Student: An asparagine sits amid the hydrophobic side chains of this helical site. What protein is it in, and how should I judge a binder against it? Here are the sequences.

Target: MASTTAEADLPPTHPIRLVLALNFSVFYYEILNSSERACHLAKQAFDEAISELDSLSEESYKDNTLIMQLLRDNLTL

Starting binder: SLRRGVRRLKENLRTLVSQMEDVLRRNPGMDPEFRGLVEEFIQLVKDFIAAVPEGISPRRLMKLLVDHARRVNGIAERMRAVKRRLAQ

Predicted starting complex, target first:
Amino acid sequence: MASTTAEADLPPTHPIRLVLALNFSVFYYEILNSSERACHLAKQAFDEAISELDSLSEESYKDNTLIMQLLRDNLTL
Amino acid sequence: SLRRGVRRLKENLRTLVSQMEDVLRRNPGMDPEFRGLVEEFIQLVKDFIAAVPEGISPRRLMKLLVDHARRVNGIAERMRAVKRRLAQ
């Protein structure tokens, strides 16, 4: 059940976390060549995003899965 | 809250910029084409930070996040291509 306040819309914190994970994973993986750190960071963000997909609107779901796919692609998963 | 999330987003991205700038300083022998891509990434992140006000609407923020993610992916692909050529 959604809150009765400004929290009725899903918070963008999940996409914020995904974009942060993407930026840092590119840094670790491509610049520092530290695939272990990149994969760990991405997996944490990925798991958090998946756990909340069911609570997203159709538009948010689409945008979030796009960002998740970009993150996955950068880790050659 | 959204405002706090945006603040944390910017703080983390500023840290990332500082770390990338440090890598450039510590690696004067870096391949020039690869260095140019790191500099592009730095500027992309700086431009993104500047484009996102703390009072941004959730819908507008999502559009900026998706656009930024696509641009980061593009730079990462170019970095991988340069690294493959250097390994030949």

Tutor: That is N23 of the target, a 14-3-3 domain-containing protein from flowering plants (Mesangiospermae), and the design is an 88-residue helical minibinder. Every structure and outcome here is a computational prediction, not a measurement. Each trial is compared with the parent sequence, the best design so far.

Student: What does N12S do in the binder's first helix?

Tutor: It is predicted to be neutral. Serine rests against target L20 as asparagine does, so the amide seems dispensable.

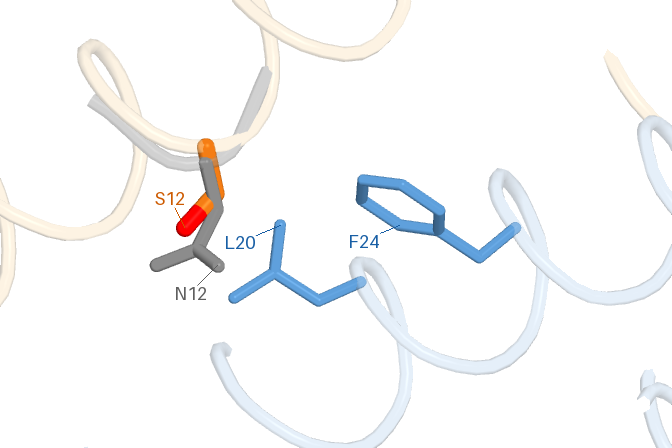
Binder N12S near target L20 and F24, with the old side chain gray, the new one orange and target residues blue. Here and below, any dashes link polar atoms that lie close in one sampled model; the discussion ignores those that don't recur across predictions.

Student: And F41L, in the second helix?

Tutor: Predicted affinity is about the same. Phenylalanine packs against target N23, V26 and I31, while the smaller leucine only grazes V26 and I31. The contacts do not explain why this costs so little.

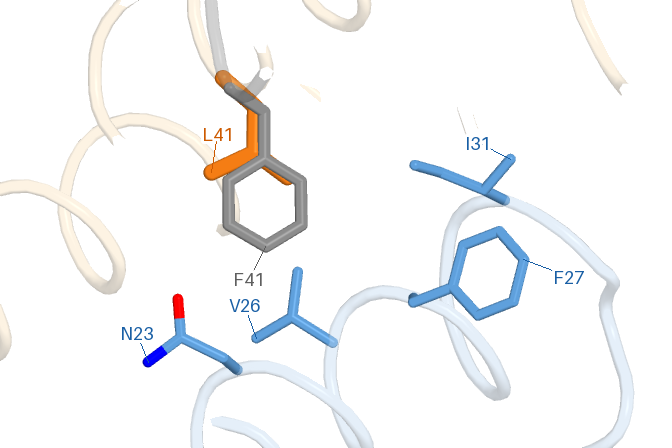
Binder F41L near target N23, V26, F27 and I31.

Student: What about A76Y/K83T, in the third helix?

Tutor: The pair is predicted to be deleterious. Tyrosine extends beyond alanine's contact with target V26 to Y29, E30, N74 and L77. Threonine hydrogen-bonds to target E30 but lacks lysine's salt bridge to it and hydrogen bond to N33. Binder R80 also loses its bridge to E30. Lost charge pairing may outweigh the added packing, though neither substitution is isolated.

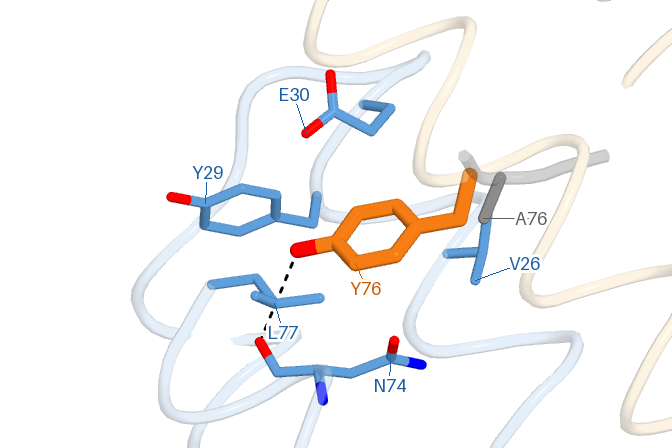
Binder A76Y near target V26, Y29, E30, N74 and L77.

Student: How does Q19L/V72L fare?

Tutor: Predicted affinity hardly moves. Binder L19 lies against target F27 as glutamine does, and L72 adds target N23 to valine's contacts with L22 and V26. The extra hydrophobic surface brings no evident reward.

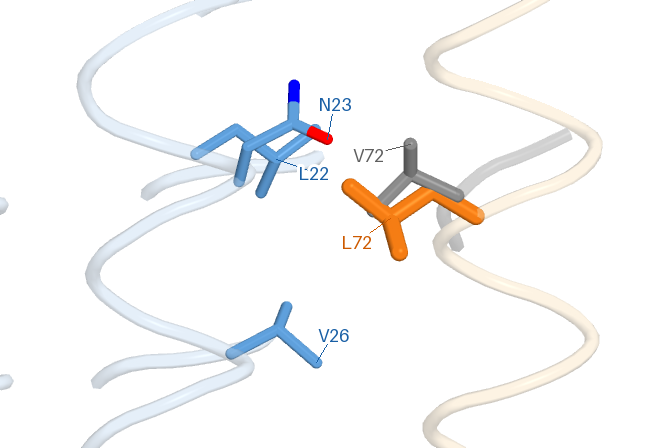
Binder V72L near target L22, N23 and V26.

Student: What happens with F41Y?

Tutor: This substitution is predicted to be neutral. Tyrosine hydrogen-bonds to target N23, including its backbone, and still touches V26, but gives up I31. The polar gain may simply offset the lost packing.

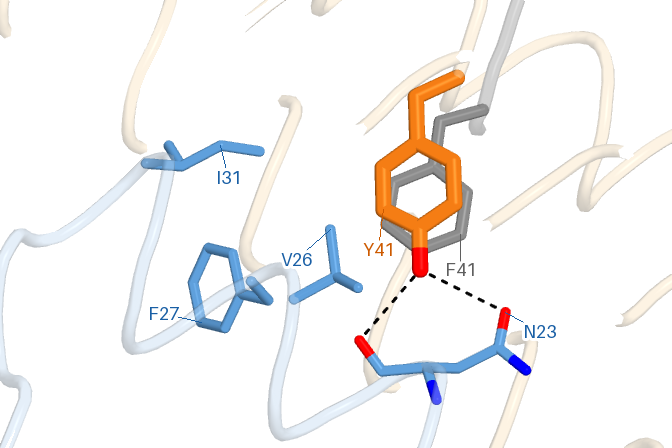
Binder F41Y near target N23, V26, F27 and I31.

Student: And L2N/A76K?

Tutor: Predicted affinity is essentially unchanged. Binder L2 only brushes target P12, and asparagine finds no stable partner. Lysine keeps alanine's contact with target V26, reaches E30 and hydrogen-bonds to N74, so position 76 appears to have room for a long, flexible side chain.

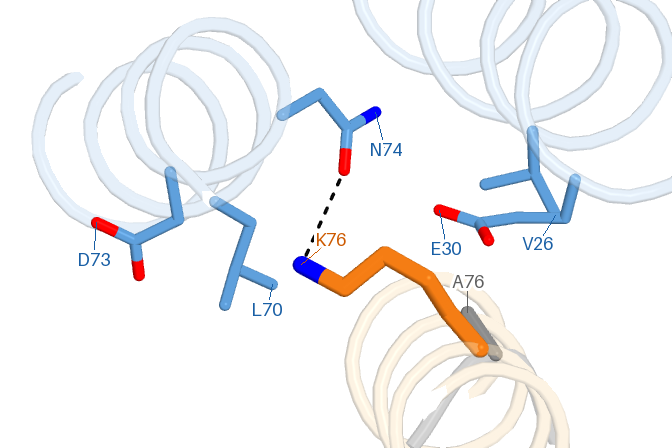
Binder A76K near target V26, E30, L70, D73 and N74.

Student: What does L65I do in the third helix?

Tutor: It is predicted to be neutral. Isoleucine keeps leucine's contacts with target P15, I16 and V19 and adds I67. This greasy patch seems to accept either shape.

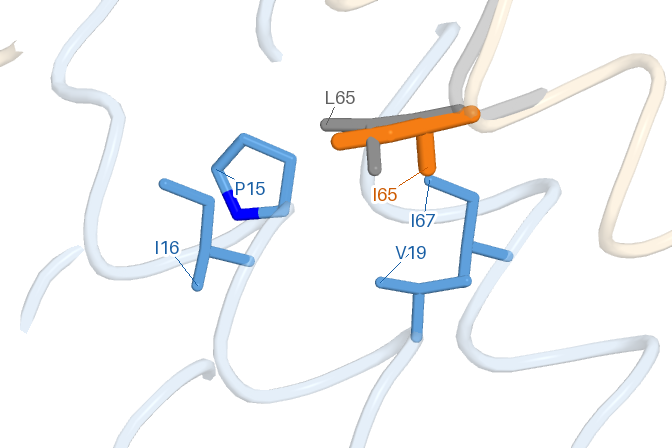
Binder L65I near target P15, I16, V19 and I67.

Student: How about N73Q?

Tutor: Predicted affinity stays level. Asparagine packs against target L70 and hydrogen-bonds to N74, whereas the longer glutamine merely touches N74. That hydrogen bond appears to contribute little here.

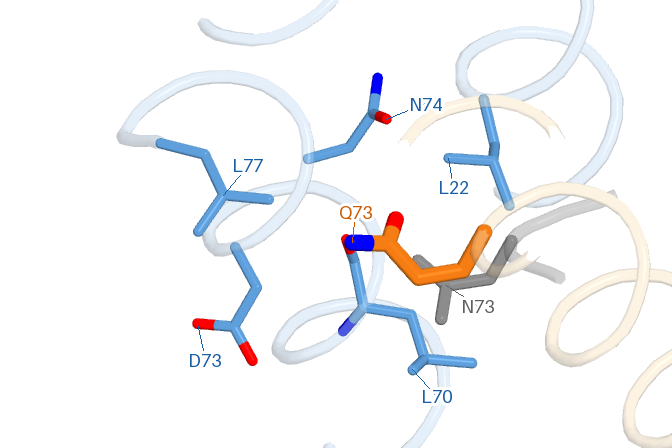
Binder N73Q near target L22, L70, D73, N74 and L77.

Student: What comes of F41W?

Tutor: Predicted affinity is higher, and F41W enters the parent sequence. Tryptophan retains phenylalanine's packing against target N23, V26 and I31, adds F27, and hydrogen-bonds to N23. Its large ring and NH group plausibly suit a polar residue in hydrophobic surroundings: leucine offers little packing, tyrosine trades some for hydrogen bonding, and tryptophan supplies both.

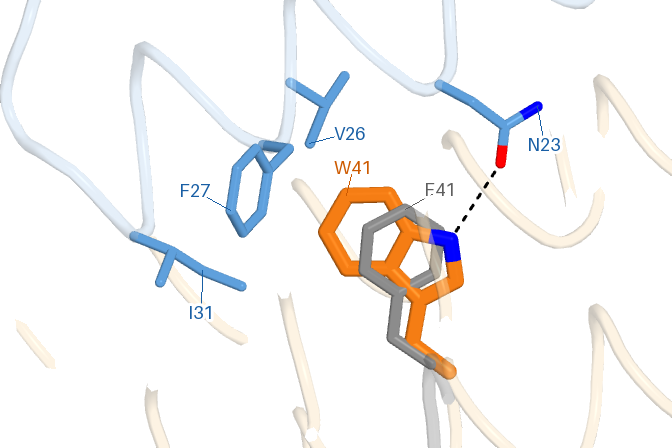
Binder F41W near target N23, V26, F27 and I31.

Student: What about N12Q/V72I?

Tutor: Together they are predicted to be neutral. Binder residue 12 still meets target L20, and residue 72 still meets L22. Each side chain grows by a carbon without finding a new partner.

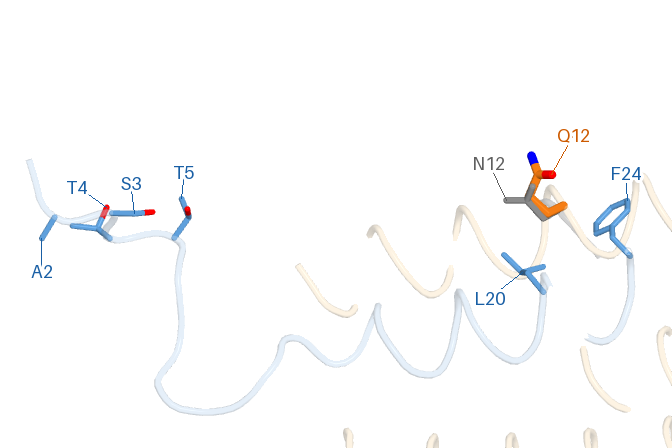
Binder N12Q near target L20, F24 and the N-terminal stretch from A2 to T5.

Student: And H68M, in the third helix?

Tutor: Predicted affinity is much the same. Histidine's hydrogen bond to target N23 gives way to methionine packing against V19, and binder L13 loses touch with N23. The new hydrophobic contact may compensate.

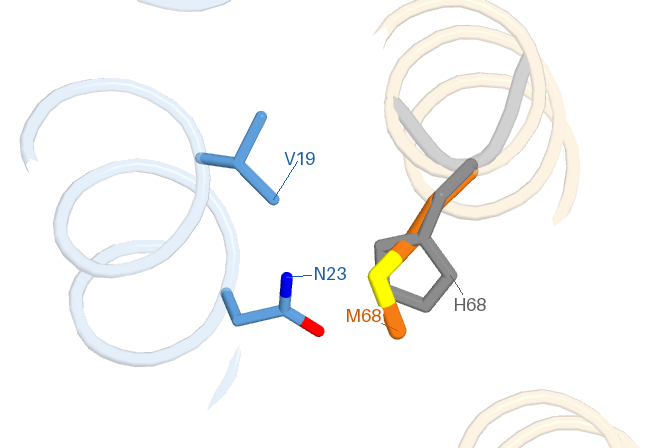
Binder H68M near target V19 and N23.

Student: How does G5E/N73S turn out?

Tutor: The pair is predicted to be beneficial, and both substitutions join W41 in the parent sequence. Glycine hardly reaches target I16, while glutamate packs against T13 and may also steady the first helix. Serine keeps asparagine's hydrogen bond to target N74 with a smaller side chain, giving up L70. The credit cannot be assigned to either alone.

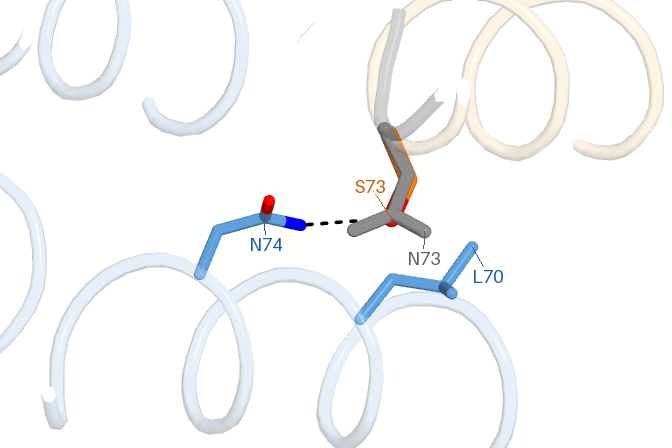
Binder N73S near target L70 and N74.

Student: What does Q19E/L65P do?

Tutor: Predicted affinity is far lower. Glutamate still lies against target F27, but proline keeps only P15 from leucine's patch, losing I16 and V19. Binder M20 and V38 also lose target I31. Proline lacks a backbone NH and probably distorts the third helix, although the new charge beside F27 could contribute.

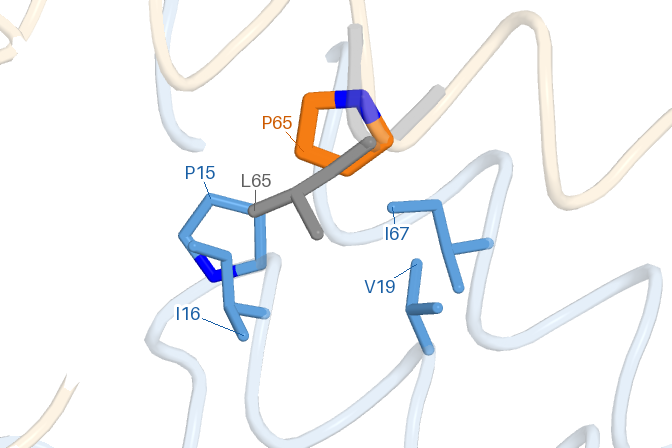
Binder L65P near target P15, I16, V19 and I67.

Student: And L65I/S73Q?

Tutor: This combination is predicted to be deleterious. Isoleucine preserves the contacts with target P15, I16 and V19, and glutamine keeps the hydrogen bond to N74 while adding L70. However, binder E5 loses target T13, and binder A69 loses target I67. Since L65I alone is predicted to be neutral in an earlier parent, giving up the small serine may matter, but that is an inference.

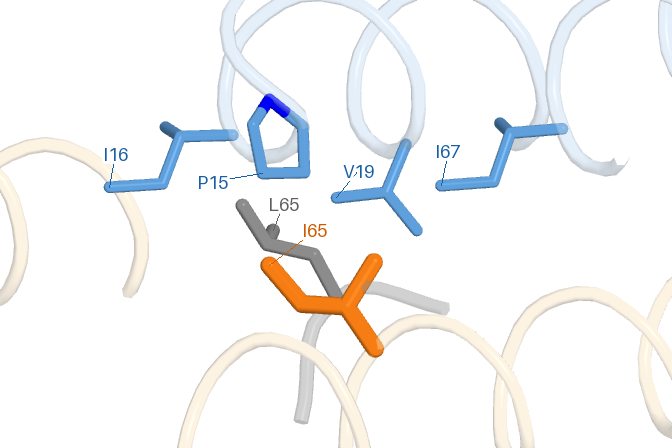
Binder L65I near target P15, I16, V19 and I67.

Student: What about M62N, early in the third helix?

Tutor: Predicted affinity shows no real change. Methionine packs against target P15 and D63, which asparagine only skims, and binder E5 shifts from target T13 toward L10 and the like-charged D9. These contacts at the edge of the site seem to matter little.

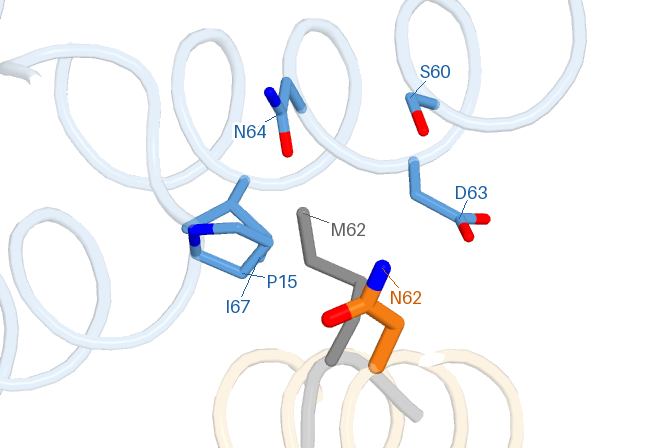
Binder M62N near target P15, S60, D63, N64 and I67.

Student: How does L61Y/R80Y fare?

Tutor: Predicted affinity is lower. At binder position 61, tyrosine keeps target I16 but loses P12. At 80, it touches target L77 in place of arginine's salt bridge to E30 and hydrogen bond to N74. This again suggests that E30 wants a positive partner, though the loss may be shared between the substitutions.

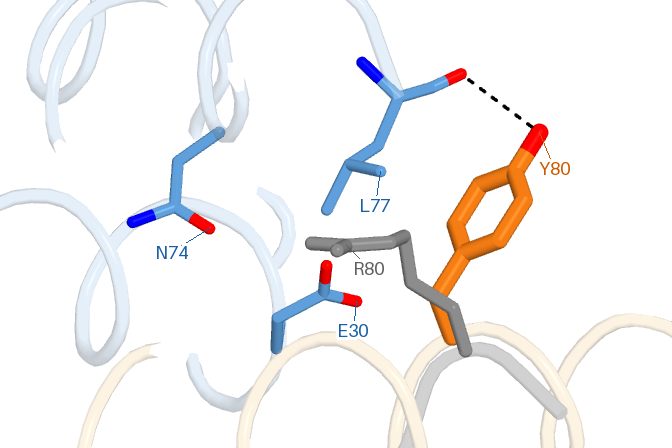
Binder R80Y near target E30, N74 and L77.

Student: What happens with L16K/A76G?

Tutor: They are predicted to be strongly deleterious. Binder L16 nestles against target N23, F24 and F27; lysine loses N23 and brings a charge to the aromatic rings. Glycine loosens alanine's contact with target V26 and tends to weaken a helix. Either could be costly, and binder V23 also loses target F27.

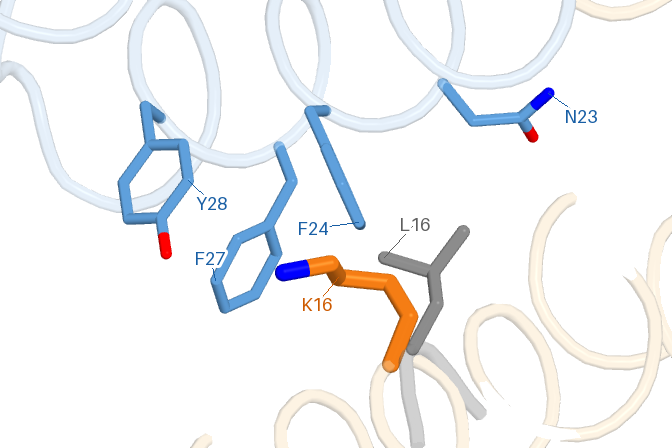
Binder L16K near target N23, F24, F27 and Y28.

Student: And E5M/L61R?

Tutor: Predicted affinity is lower with this pair. Methionine touches target L10 instead of glutamate's T13. Arginine loses leucine's contact with target P12 and scarcely reaches I16. A charged side chain probably suits that hydrophobic spot poorly, but its effect is not isolated.

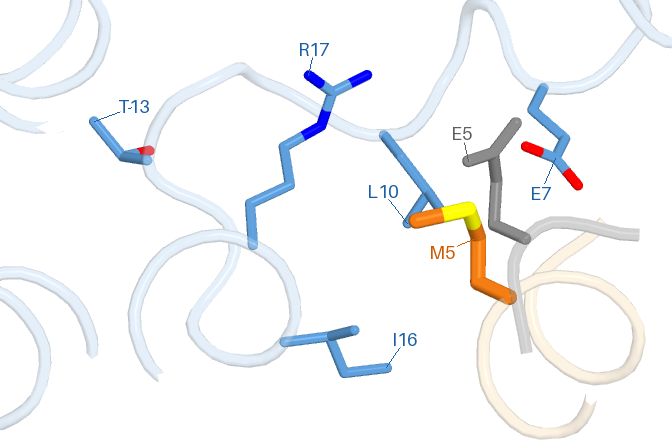
Binder E5M near target E7, L10, T13, I16 and R17.

Student: What does V66I do?

Tutor: It is predicted to be neutral. Isoleucine adds target L66 to valine's contacts with D63 and I67, while binder A69 loses I67, perhaps an even trade.

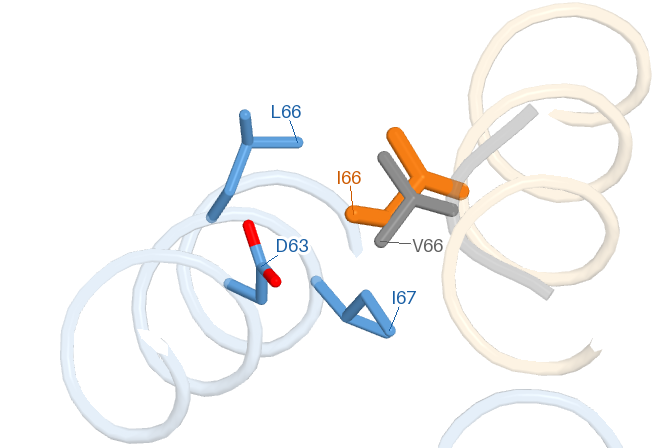
Binder V66I near target D63, L66 and I67.

Student: Which design comes out best overall?

Tutor: The one carrying G5E/F41W/N73S. Its predicted affinity is far higher than the starting binder's, and its interface is modelled with confidence.

Final binder: SLRREVRRLKENLRTLVSQMEDVLRRNPGMDPEFRGLVEEWIQLVKDFIAAVPEGISPRRLMKLLVDHARRVSGIAERMRAVKRRLAQ

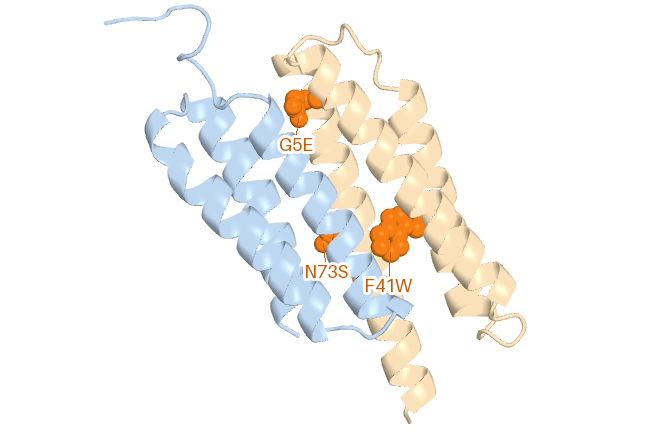
The final complex, with the target pale blue, the binder pale orange and side chains that differ from the start as orange spheres.

Student: So what does this target want from a binder?

Tutor: The predictions favor hydrophobic packing around a hydrogen-bonded target N23. The clearest case is tryptophan at binder position 41, which bonds to N23 while covering target V26, F27 and I31. They also favor keeping leucine at binder 16 against target F24 and F27, and aliphatic side chains at binder 61 and 65 over the patch running from target P12 to V19.

At the polar end, they favor positive residues at binder 80 and 83 facing target E30. Glutamate at binder 5 and serine at 73, beside target T13 and N74 respectively, are favored as a pair. Binder positions 12, 62, 66, 68 and 72 tolerate the alternatives tried.

Although the evidence comes from paired substitutions, the predictions argue against charges on the hydrophobic patches, proline or glycine within the third helix, and trading the salt bridges to target E30 for bulk. Extra contacts alone do not reliably raise predicted affinity.